Scientist: The target is a DUF424 family protein from a Candidatus Woesearchaeota archaeon: MFYYKIHESHAGYLIAACDKSICGKTLKSKGLEFHVNPRFYKDKTASPTQMKKLLQIASSANLIGKDVVQLAVDLGLIDKENVIKIQGIPHAQVVVVQL

The starting antibody Fv, numbered sequentially along each chain, is: VH: EVQLQESGPSLVKPSQTLSLTCSVTGDSVDDHPWSWIRKFPGNKLEYMGYIVLDDLSIYHPSLKSRISITRDTSKNQYYLQLNSVTTEDTATYYCARLNLEYWGQGTSVTVSS VL: DIVLTQSPATLSVTPGDSVSLSCRASQSVYSRLHWYQQKSHESPRLLIKYASTLLSGIPSRFSGSGSGTDFTLSINSVETEDFGMYFCQQNFGKPPTFGGGTKLEIK

The predicted pose of the binder on its target:
Amino acid sequence: MFYYKIHESHAGYLIAACDKSICGKTLKSKGLEFHVNPRFYKDKTASPTQMKKLLQIASSANLIGKDVVQLAVDLGLIDKENVIKIQGIPHAQVVVVQL
Amino acid sequence: EVQLQESGPSLVKPSQTLSLTCSVTGDSVDDHPWSWIRKFPGNKLEYMGYIVLDDLSIYHPSLKSRISITRDTSKNQYYLQLNSVTTEDTATYYCARLNLEYWGQGTSVTVSS
Amino acid sequence: DIVLTQSPATLSVTPGDSVSLSCRASQSVYSRLHWYQQKSHESPRLLIKYASTLLSGIPSRFSGSGSGTDFTLSINSVETEDFGMYFCQQNFGKPPTFGGGTKLEIK
């Protein structure tokens, strides 16, 4: 299960999504600090099947968490070489080109 | 293999509600977002909206106050409801899977007294 | 809304001619621009997805190019079955939108 929030812009949707287990945590790695901010990531919940449909309508996505990033990799949405890790937790930002 | 079929009335009076059904075979309505598109006289196409989740449908801004797109996964169908129609809603209505690779055959709807 | 402007509105040609149809977006849609053909009394048919990817079963005389705001559908050596309406459509922005269409007709 994931948390997600849809951020609307003039040109489309940014889907912010995270694994439920890490929402609200602050991740630290080599002087880098990343807060998994509930105001940015948490509005509703989604199963993996629901997240796949949400990603199909996105113009871009901001994903953090092992499971949500793996889902996007499995869908061919991102290359795994473009995933960064913060405290061992995968993070990716993508422009959704094709699903 | 994926097939979509529109059904509903061909004539609706002004101020009434237009209701259309899309029946899907060869795919599950739960597995994809699904769209409604219409073609006006004069060959203009309008993307009316699509359903993503039971509680998430996205609509063209000009229709937002009077459109509803819903689904019933047990019947493998999804629906269009357009309230308060006028003669300007006369069009051919198509259902389609979100990426528009699969379309129904279209159903012609006339709004007239 | 992202406005797609297609030009020309009508293109009259003889079979065998090569043609280009233009679609211009009011803002960048990256490569999320798709081309459809619609003949009389038929549903639209997807020809090209993501600006340049030809769908299976579509003749190789069709090709697409462009990114950002300027897109072109090309037909090399038009055949009689190619006459009809051509639409571009973007699905980057909300809502998805169609261009006004180009009618390809026999001269």
């Amino acid at each position: 299960m994931f948390y997600y929030k849809i951020h609307e812009s003039h040109a489309g949707y940014l889907i912010a999504a995270c694994d439920k287990s890490i929402c609200g945590k602050t991740l630290k790695s080599k002087g880098l600090e990343f807060h998994v901010n509930p105001r940015f990531y948490k509005d509703k919940t989604a199963s993996p099947t629901q997240m796949k449909k949400l990603l199909q309508i996105a113009s871009s996505a901001n994903l953090i968490g092992k499971d949500v990033v793996q889902l996007a990799v499995d869908l061919g949405l991102i290359d795994k070489e473009n995933v960064i890790k913060i405290q061992g937790i995968p993070h990716a930002q993508v422009v959704v080109v094709q699903l | 293999e994926v097939q979509l079929q529109e059904s509903g009335p061909s004539l609706v009076k002004p101020s009434q509600t237009l209701s259309l059904t899309c029946s899907v075979t060869g795919d599950s309505v739960d597995d994809h977002p699904w769209s409604w598109i219409r073609k006006f006289p004069g060959n203009k196409l309008e993307y009316m909206g699509y359903i993503v989740l039971d509680d998430l449908s996205i609509y063209h801004p000009s229709l937002k106050s009077r459109i509803s797109i819903t689904r019933d996964t047990s019947k493998n169908q999804y629906y269009l409801q357009l309230n308060s129609v006028t003669t300007e809603d006369t069009a051919t209505y198509y259902c389609a899977r979100l990426n528009l690779e699969y379309w129904g055959q279209g159903t012609s709807v006339t709004v007239s007294s | 809304d992202i406005v797609l402007t297609q030009s020309p509105a009508t293109l009259s040609v003889t079979p065998g001619d090569s043609v280009s149809l233009s679609c211009r977006a009011s803002q960048s849609v990256y490569s999320r621009l798709h081309w459809y053909q619609q003949k009389s009394h038929e549903s639209p048919r997807l020809l090209i997805k993501y600006a340049s990817t030809l769908l299976s079963g579509i003749p190789s005389r069709f090709s697409g190019s462009g990114s950002g705001t300027d897109f072109t559908l090309s037909i090399n050596s038009v055949e009689t079955e190619d006459f009809g309406m051509y639409f571009c459509q973007q699905n980057f922005g909300k809502p998805p939108t169609f261009g006004g269409g180009t009618k390809l007709e026999i001269k």

Colleague: All structures and binding effects here are computed, not measured.

Scientist: The first design changes VL Arg32 to Asn and VL Phe92 to Leu. Arg32 hydrogen-bonds to the backbone of target Ala58 and Val96 and touches Val97, while Phe92 contacts Ser59 and Val95. Is binding preserved, improved or reduced?

Colleague: Improved, in the prediction, so both substitutions enter the parent sequence. Asn32 has no stable contact, and Leu92 only grazes the target. VL Lys94 trades its salt bridge with target Glu8 for a hydrogen bond to the Ile57 backbone. Smaller side chains may let the Fv settle differently, but the contacts don't clearly explain the gain.

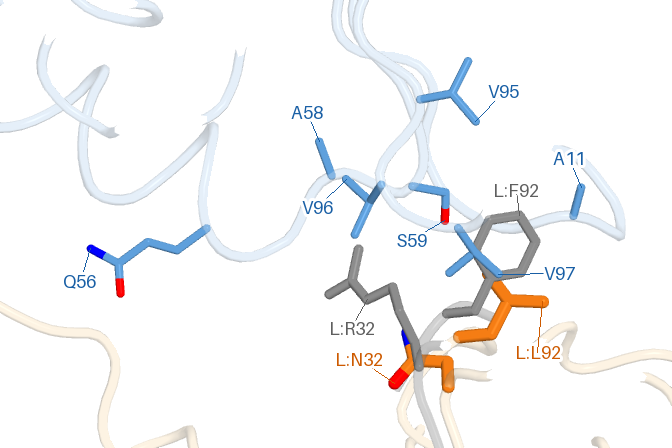
VL Arg32 to Asn and Phe92 to Leu near target Ala58, Ser59 and Val97, with old side chains gray, new ones orange and target residues blue. Throughout, dashed lines are the polar contacts of just the one model drawn; the text follows the consensus of the predictions, so the two can differ.

Scientist: In CDR-H3, VH Leu98 brushes target Gln56 and Ile57. Which binds more tightly, Leu98 to Phe or the parent?

Colleague: The variant is predicted to, and becomes the parent. Phe98 and VH Pro33 now rest against Ile57, and VH Asp31 and His32 hydrogen-bond to Gln56, though VL Lys94 loses its new bond. The larger ring probably fills hydrophobic space beside this helix.

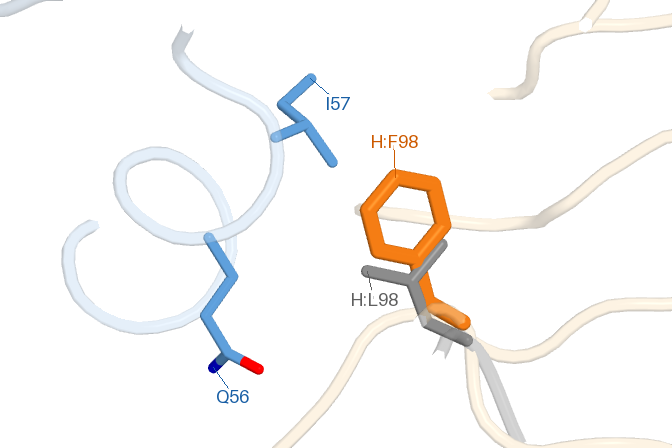
VH Leu98 to Phe beside target Gln56 and Ile57.

Scientist: How does VH Pro33 to Gln with VH Phe98 to Asn fare? Both old residues touch target Ile57, and Pro33 also meets Gln56.

Colleague: Far worse, with no reliable binding mode predicted. Polar amides likely make poor partners for the hydrophobic isoleucine.

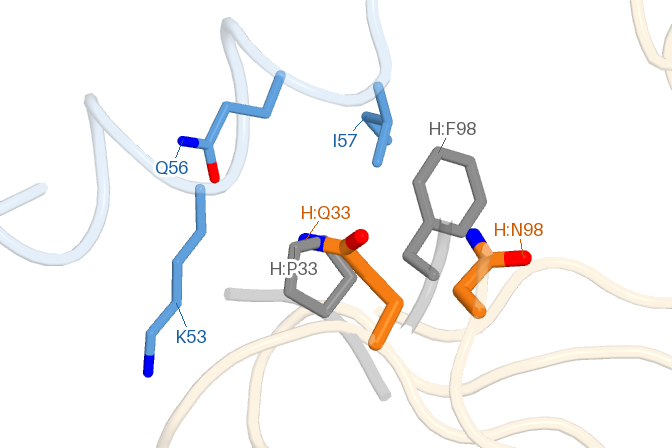
VH Pro33 to Gln and Phe98 to Asn near target Gln56 and Ile57.

Scientist: Is binding gained or reduced with VH Pro33 to Tyr and VL Leu92 to Met? Pro33 sits on target Gln56 and Ile57, and Leu92 now lies against Ala11.

Colleague: Predicted binding is greatly reduced, and the complex is uncertain. Tyrosine may crowd the helix or reshape CDR-H1, though methionine could contribute.

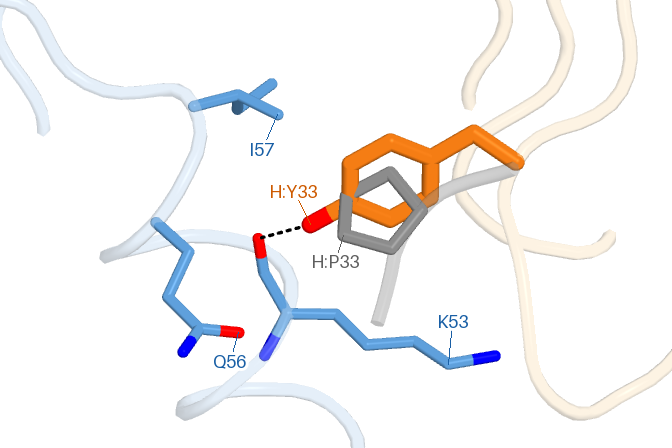
VH Pro33 to Tyr near target Lys53, Gln56 and Ile57.

Scientist: VH Leu53 covers target Gln50, Lys53 and Leu54, and VH Phe98 covers Ile57. Is binding lower or higher after Leu53 to Met and Phe98 to Gly?

Colleague: Much lower, as modelled. Met53 keeps Gln50 and Leu54 but not Lys53, Gly98 loses Ile57, and both CDR-H1 bonds to Gln56 vanish despite new contacts elsewhere. That roughly reverses what phenylalanine brought, so I suspect the missing ring.

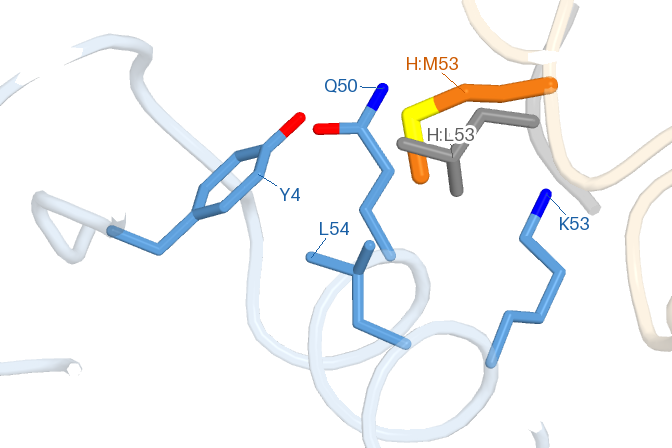
VH Leu53 to Met near target Gln50, Lys53 and Leu54.

Scientist: VH Asp30 forms a salt bridge and backbone hydrogen bond with target Lys53, and VH Val52 nestles against Lys53, Leu54 and Ile57. Does binding hold with Asp30 to Lys and Val52 to Arg?

Colleague: It is predicted to fall sharply, with no dependable placement. Added positive charges probably repel Lys53, and arginine is bulky for valine's hydrophobic niche.

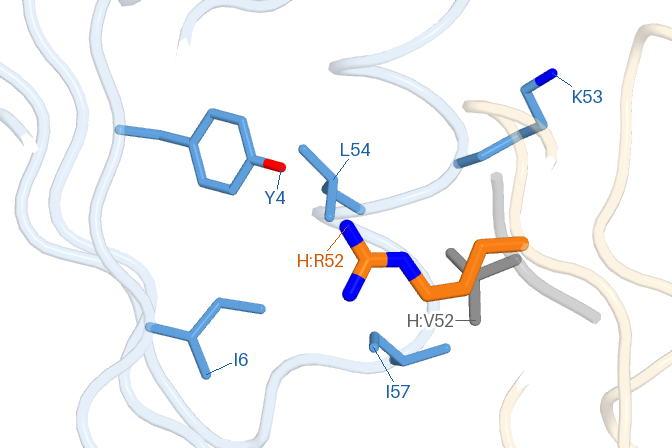
VH Val52 to Arg, overlaid on the parent's pose, near target Lys53, Leu54 and Ile57.

Scientist: Take VH Val52 to Ala in that niche, plus VL Tyr50 to Glu, where the ring lies on target Val97 and Gln98. Does variant or parent bind more tightly?

Colleague: The parent, by a wide predicted margin. The variant has no trustworthy pose. Both substitutions remove packing surface, so either could be responsible.

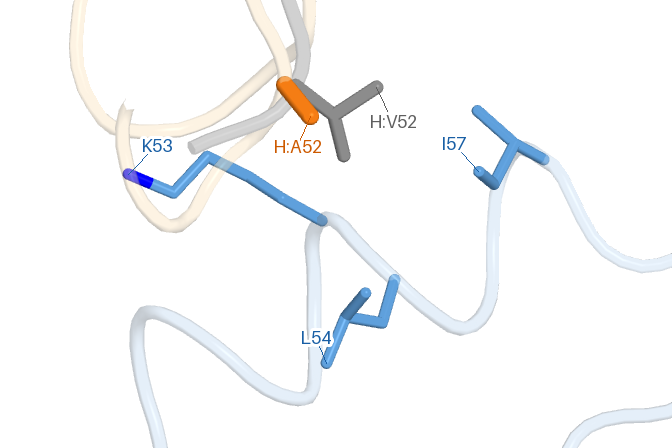
VH Val52 to Ala, overlaid on the parent's pose, near target Lys53, Leu54 and Ile57.

Scientist: How does VH Leu53 to Ile with VL Asn32 to Trp compare? Leu53 touches target Gln50, Lys53 and Leu54, while Asn32 has no regular partner.

Colleague: It is predicted to fare far worse. Ile53 loses Leu54, and Trp32 reaches Ser59. Isoleucine's earlier branching may fit poorly, or the bulky indole may unsettle the Fv.

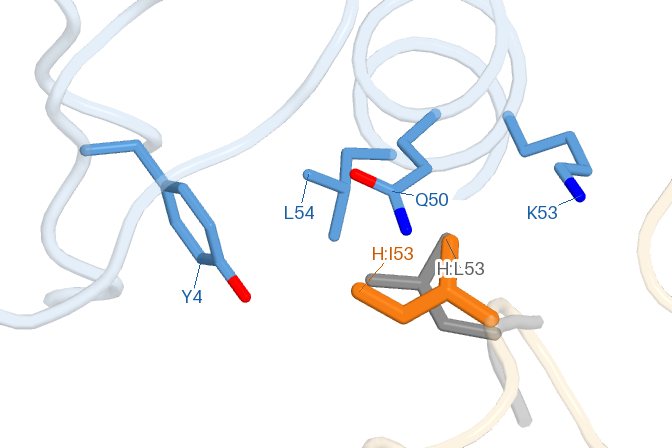
VH Leu53 to Ile near target Gln50, Lys53 and Leu54.

Scientist: Is binding gained or reduced with VH Asp30 to Ser alone, at the salt bridge to target Lys53?

Colleague: Reduced, the prediction says. Ser30 retains the backbone hydrogen bond but cannot form the salt bridge, suggesting the charge itself helps.

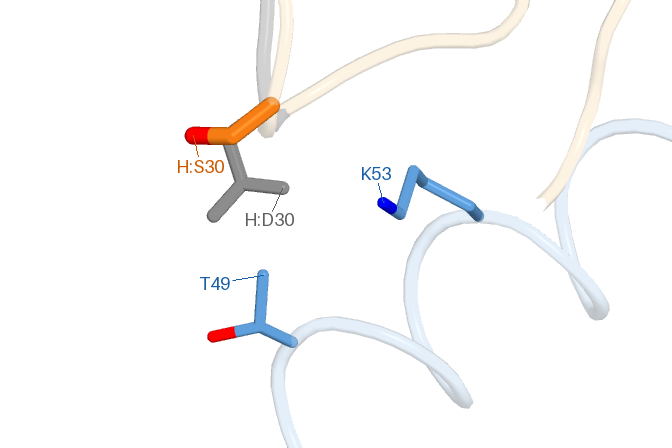
VH Asp30 to Ser near target Thr49 and Lys53.

Scientist: And is it lower or higher after VH Asp30 to Glu, at that same bridge, with VL Tyr30 to Phe? Tyr30 contacts target Ala11 and Leu99.

Colleague: Computed binding is lower. Glu30 keeps both Lys53 interactions and adds Thr49, while Phe30 keeps only Ala11. Aspartate's shorter reach may suit the site, but these contacts don't settle the cause.

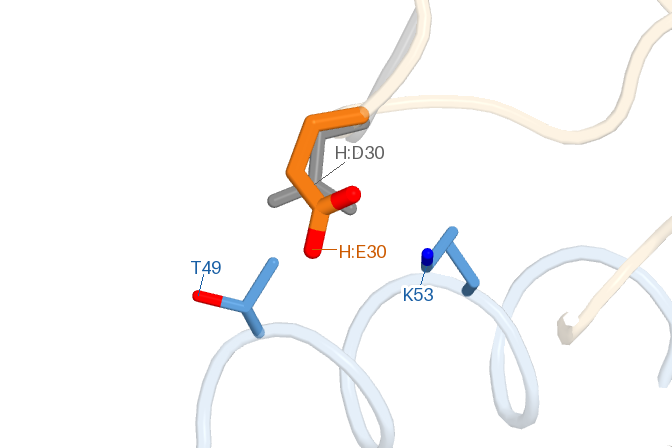
VH Asp30 to Glu near target Thr49 and Lys53.

Scientist: Back at the residues covering target Ile57, is binding preserved, improved or reduced with VH Pro33 to Thr and VH Phe98 to Gly?

Colleague: Greatly reduced in the prediction, with no convincing complex. Losing both rings probably strips away much of the packing around Ile57.

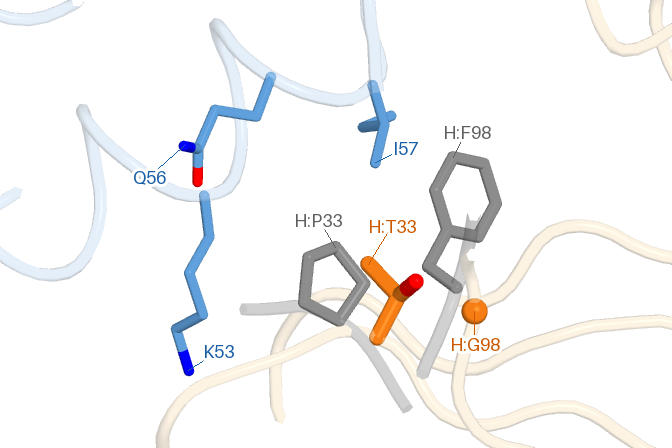
VH Pro33 to Thr and Phe98 to Gly near target Gln56 and Ile57.

Scientist: VH Asp31 hydrogen-bonds through its backbone to target Gln56, and VL Lys94 leans on Tyr13. Which binds better, Asp31 to Ala with Lys94 to Phe, or the parent?

Colleague: The parent is strongly favored in the prediction, and the variant's placement is unresolved. Alanine can still make backbone bonds, so the cause is unclear. Aspartate may support its loop, or phenylalanine may crowd Tyr13.

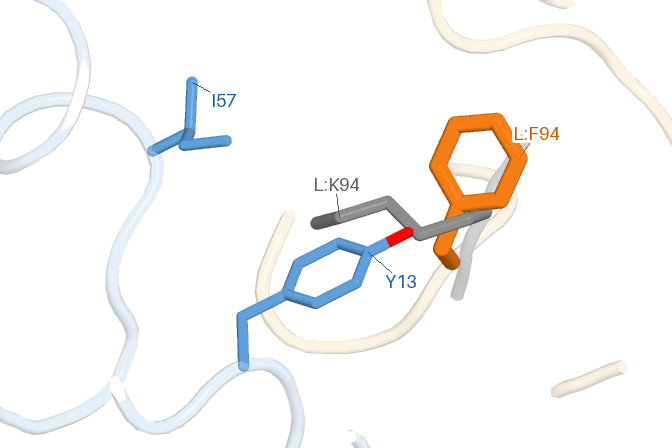
VL Lys94 to Phe near target Tyr13 and Ile57.

Scientist: How does VL Lys94 to Gly fare alone, removing the side chain beside target Tyr13?

Colleague: About equally, by prediction, so the parent stays. Gly94 makes a backbone hydrogen bond to Tyr13, and the lysine seems dispensable.

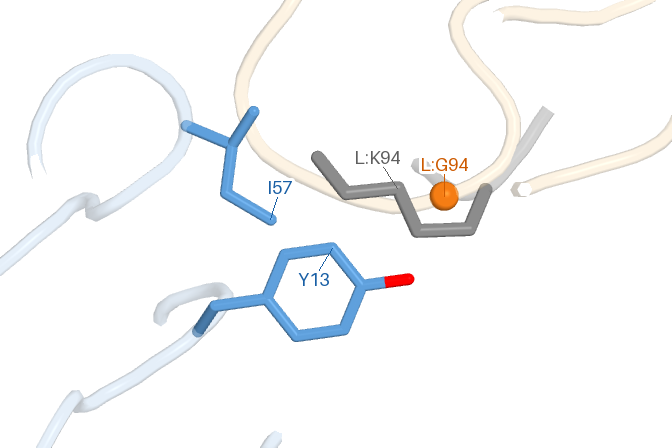
VL Lys94 to Gly near target Tyr13 and Ile57.

Scientist: Is binding gained or reduced with VH Asp31 to Trp and VH Asp55 to Glu? Asp31 bonds to target Gln56, and Asp55 just reaches Lys44.

Colleague: Modelled binding is heavily reduced. Trp31 loses the hydrogen bond and only skims Lys53 and Gln56, while Glu55 has no lasting contact. Both designs replacing Asp31 suffer, hinting that it matters, though neither isolates it.

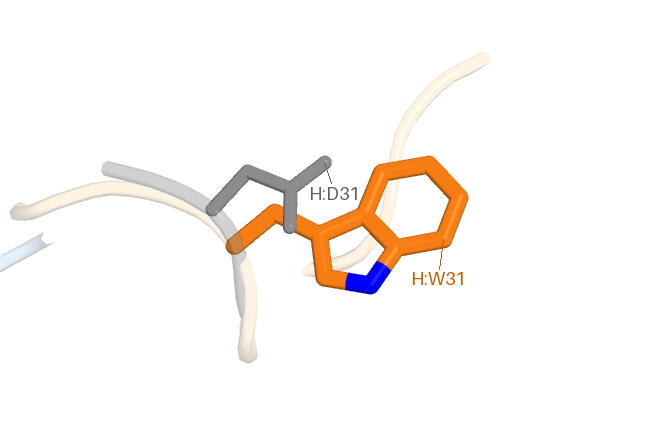
VH Asp31 to Trp, with no target residue close enough to draw.

Scientist: Is binding lower or higher after VL Lys94 to Gln, again beside target Tyr13?

Colleague: Essentially the same in the prediction, and the parent stays. Gln94 also leans on Tyr13, so positive charge appears unnecessary here.

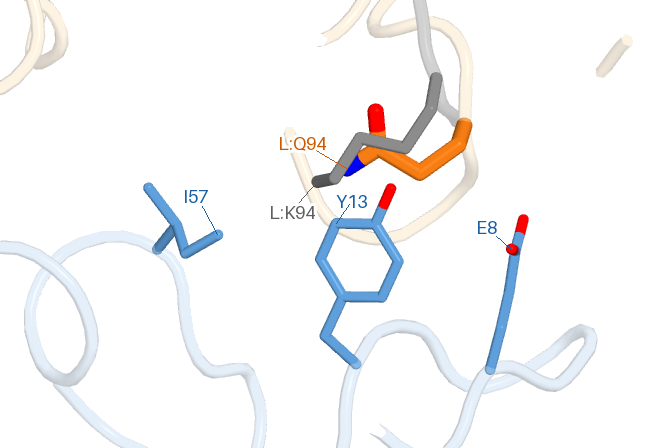
VL Lys94 to Gln near target Glu8, Tyr13 and Ile57.

Scientist: VH Asp54 has no consistent target contact, and VL Tyr30 touches target Ala11 and Leu99. What happens to binding with Asp54 to Glu and Tyr30 to Pro?

Colleague: It is predicted to improve, and both are kept. Neither new residue holds a contact, but VL Tyr50 gains a hydrogen bond to the backbone of target Leu99. Proline may reshape CDR-L1 and make room, though neither substitution can be credited alone.

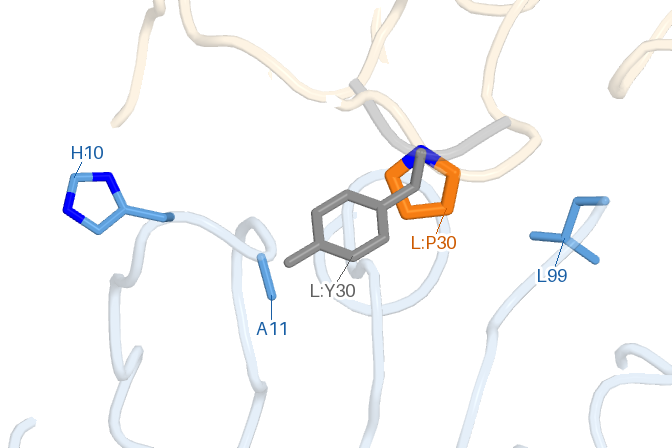
VL Tyr30 to Pro near target His10, Ala11 and Leu99.

Scientist: Which design is best overall?

Colleague: That one, with a confidently modelled interface and far better predicted binding than the start. It carries VH Asp54 to Glu and Leu98 to Phe, and VL Tyr30 to Pro, Arg32 to Asn and Phe92 to Leu: VH: EVQLQESGPSLVKPSQTLSLTCSVTGDSVDDHPWSWIRKFPGNKLEYMGYIVLEDLSIYHPSLKSRISITRDTSKNQYYLQLNSVTTEDTATYYCARFNLEYWGQGTSVTVSS VL: DIVLTQSPATLSVTPGDSVSLSCRASQSVPSNLHWYQQKSHESPRLLIKYASTLLSGIPSRFSGSGSGTDFTLSINSVETEDFGMYFCQQNLGKPPTFGGGTKLEIK

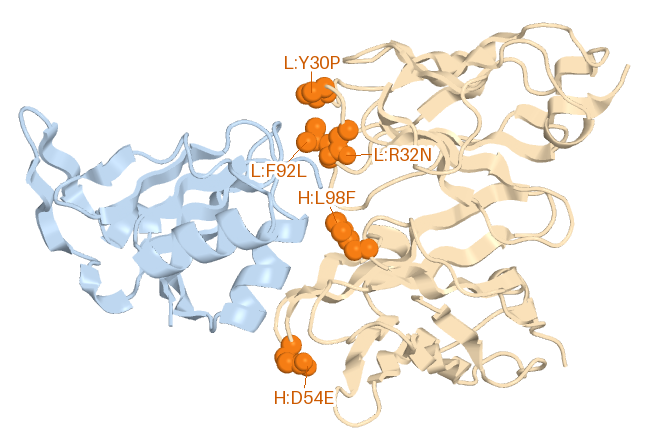
The final complex, with the target pale blue, the binder pale orange and side chains differing from the start as orange spheres.

Scientist: What does this target want from a binder?

Colleague: The predictions favor a close hydrophobic fit along its helix from Gln50 to Ile57. VH Pro33, Tyr50, Val52 and aromatic Phe98 surround Ile57, while Val52 and Leu53 cover Leu54. Polar partners complete the site: VH Asp30 for target Lys53, Asp31 and His32 for Gln56, and Asp55 for Lys44. In VL, Tyr50 holds the target's tail, smaller residues at 30, 32 and 92 feature in the best design, and 94 accepts lysine, glutamine or glycine.

They argue against shrinking VH Phe98, replacing Pro33, Val52, Leu53 or Asp31, and adding positive charge near target Lys53, though those warnings rest on paired substitutions. The clearest single lessons are phenylalanine at VH 98 and keeping aspartate at VH 30.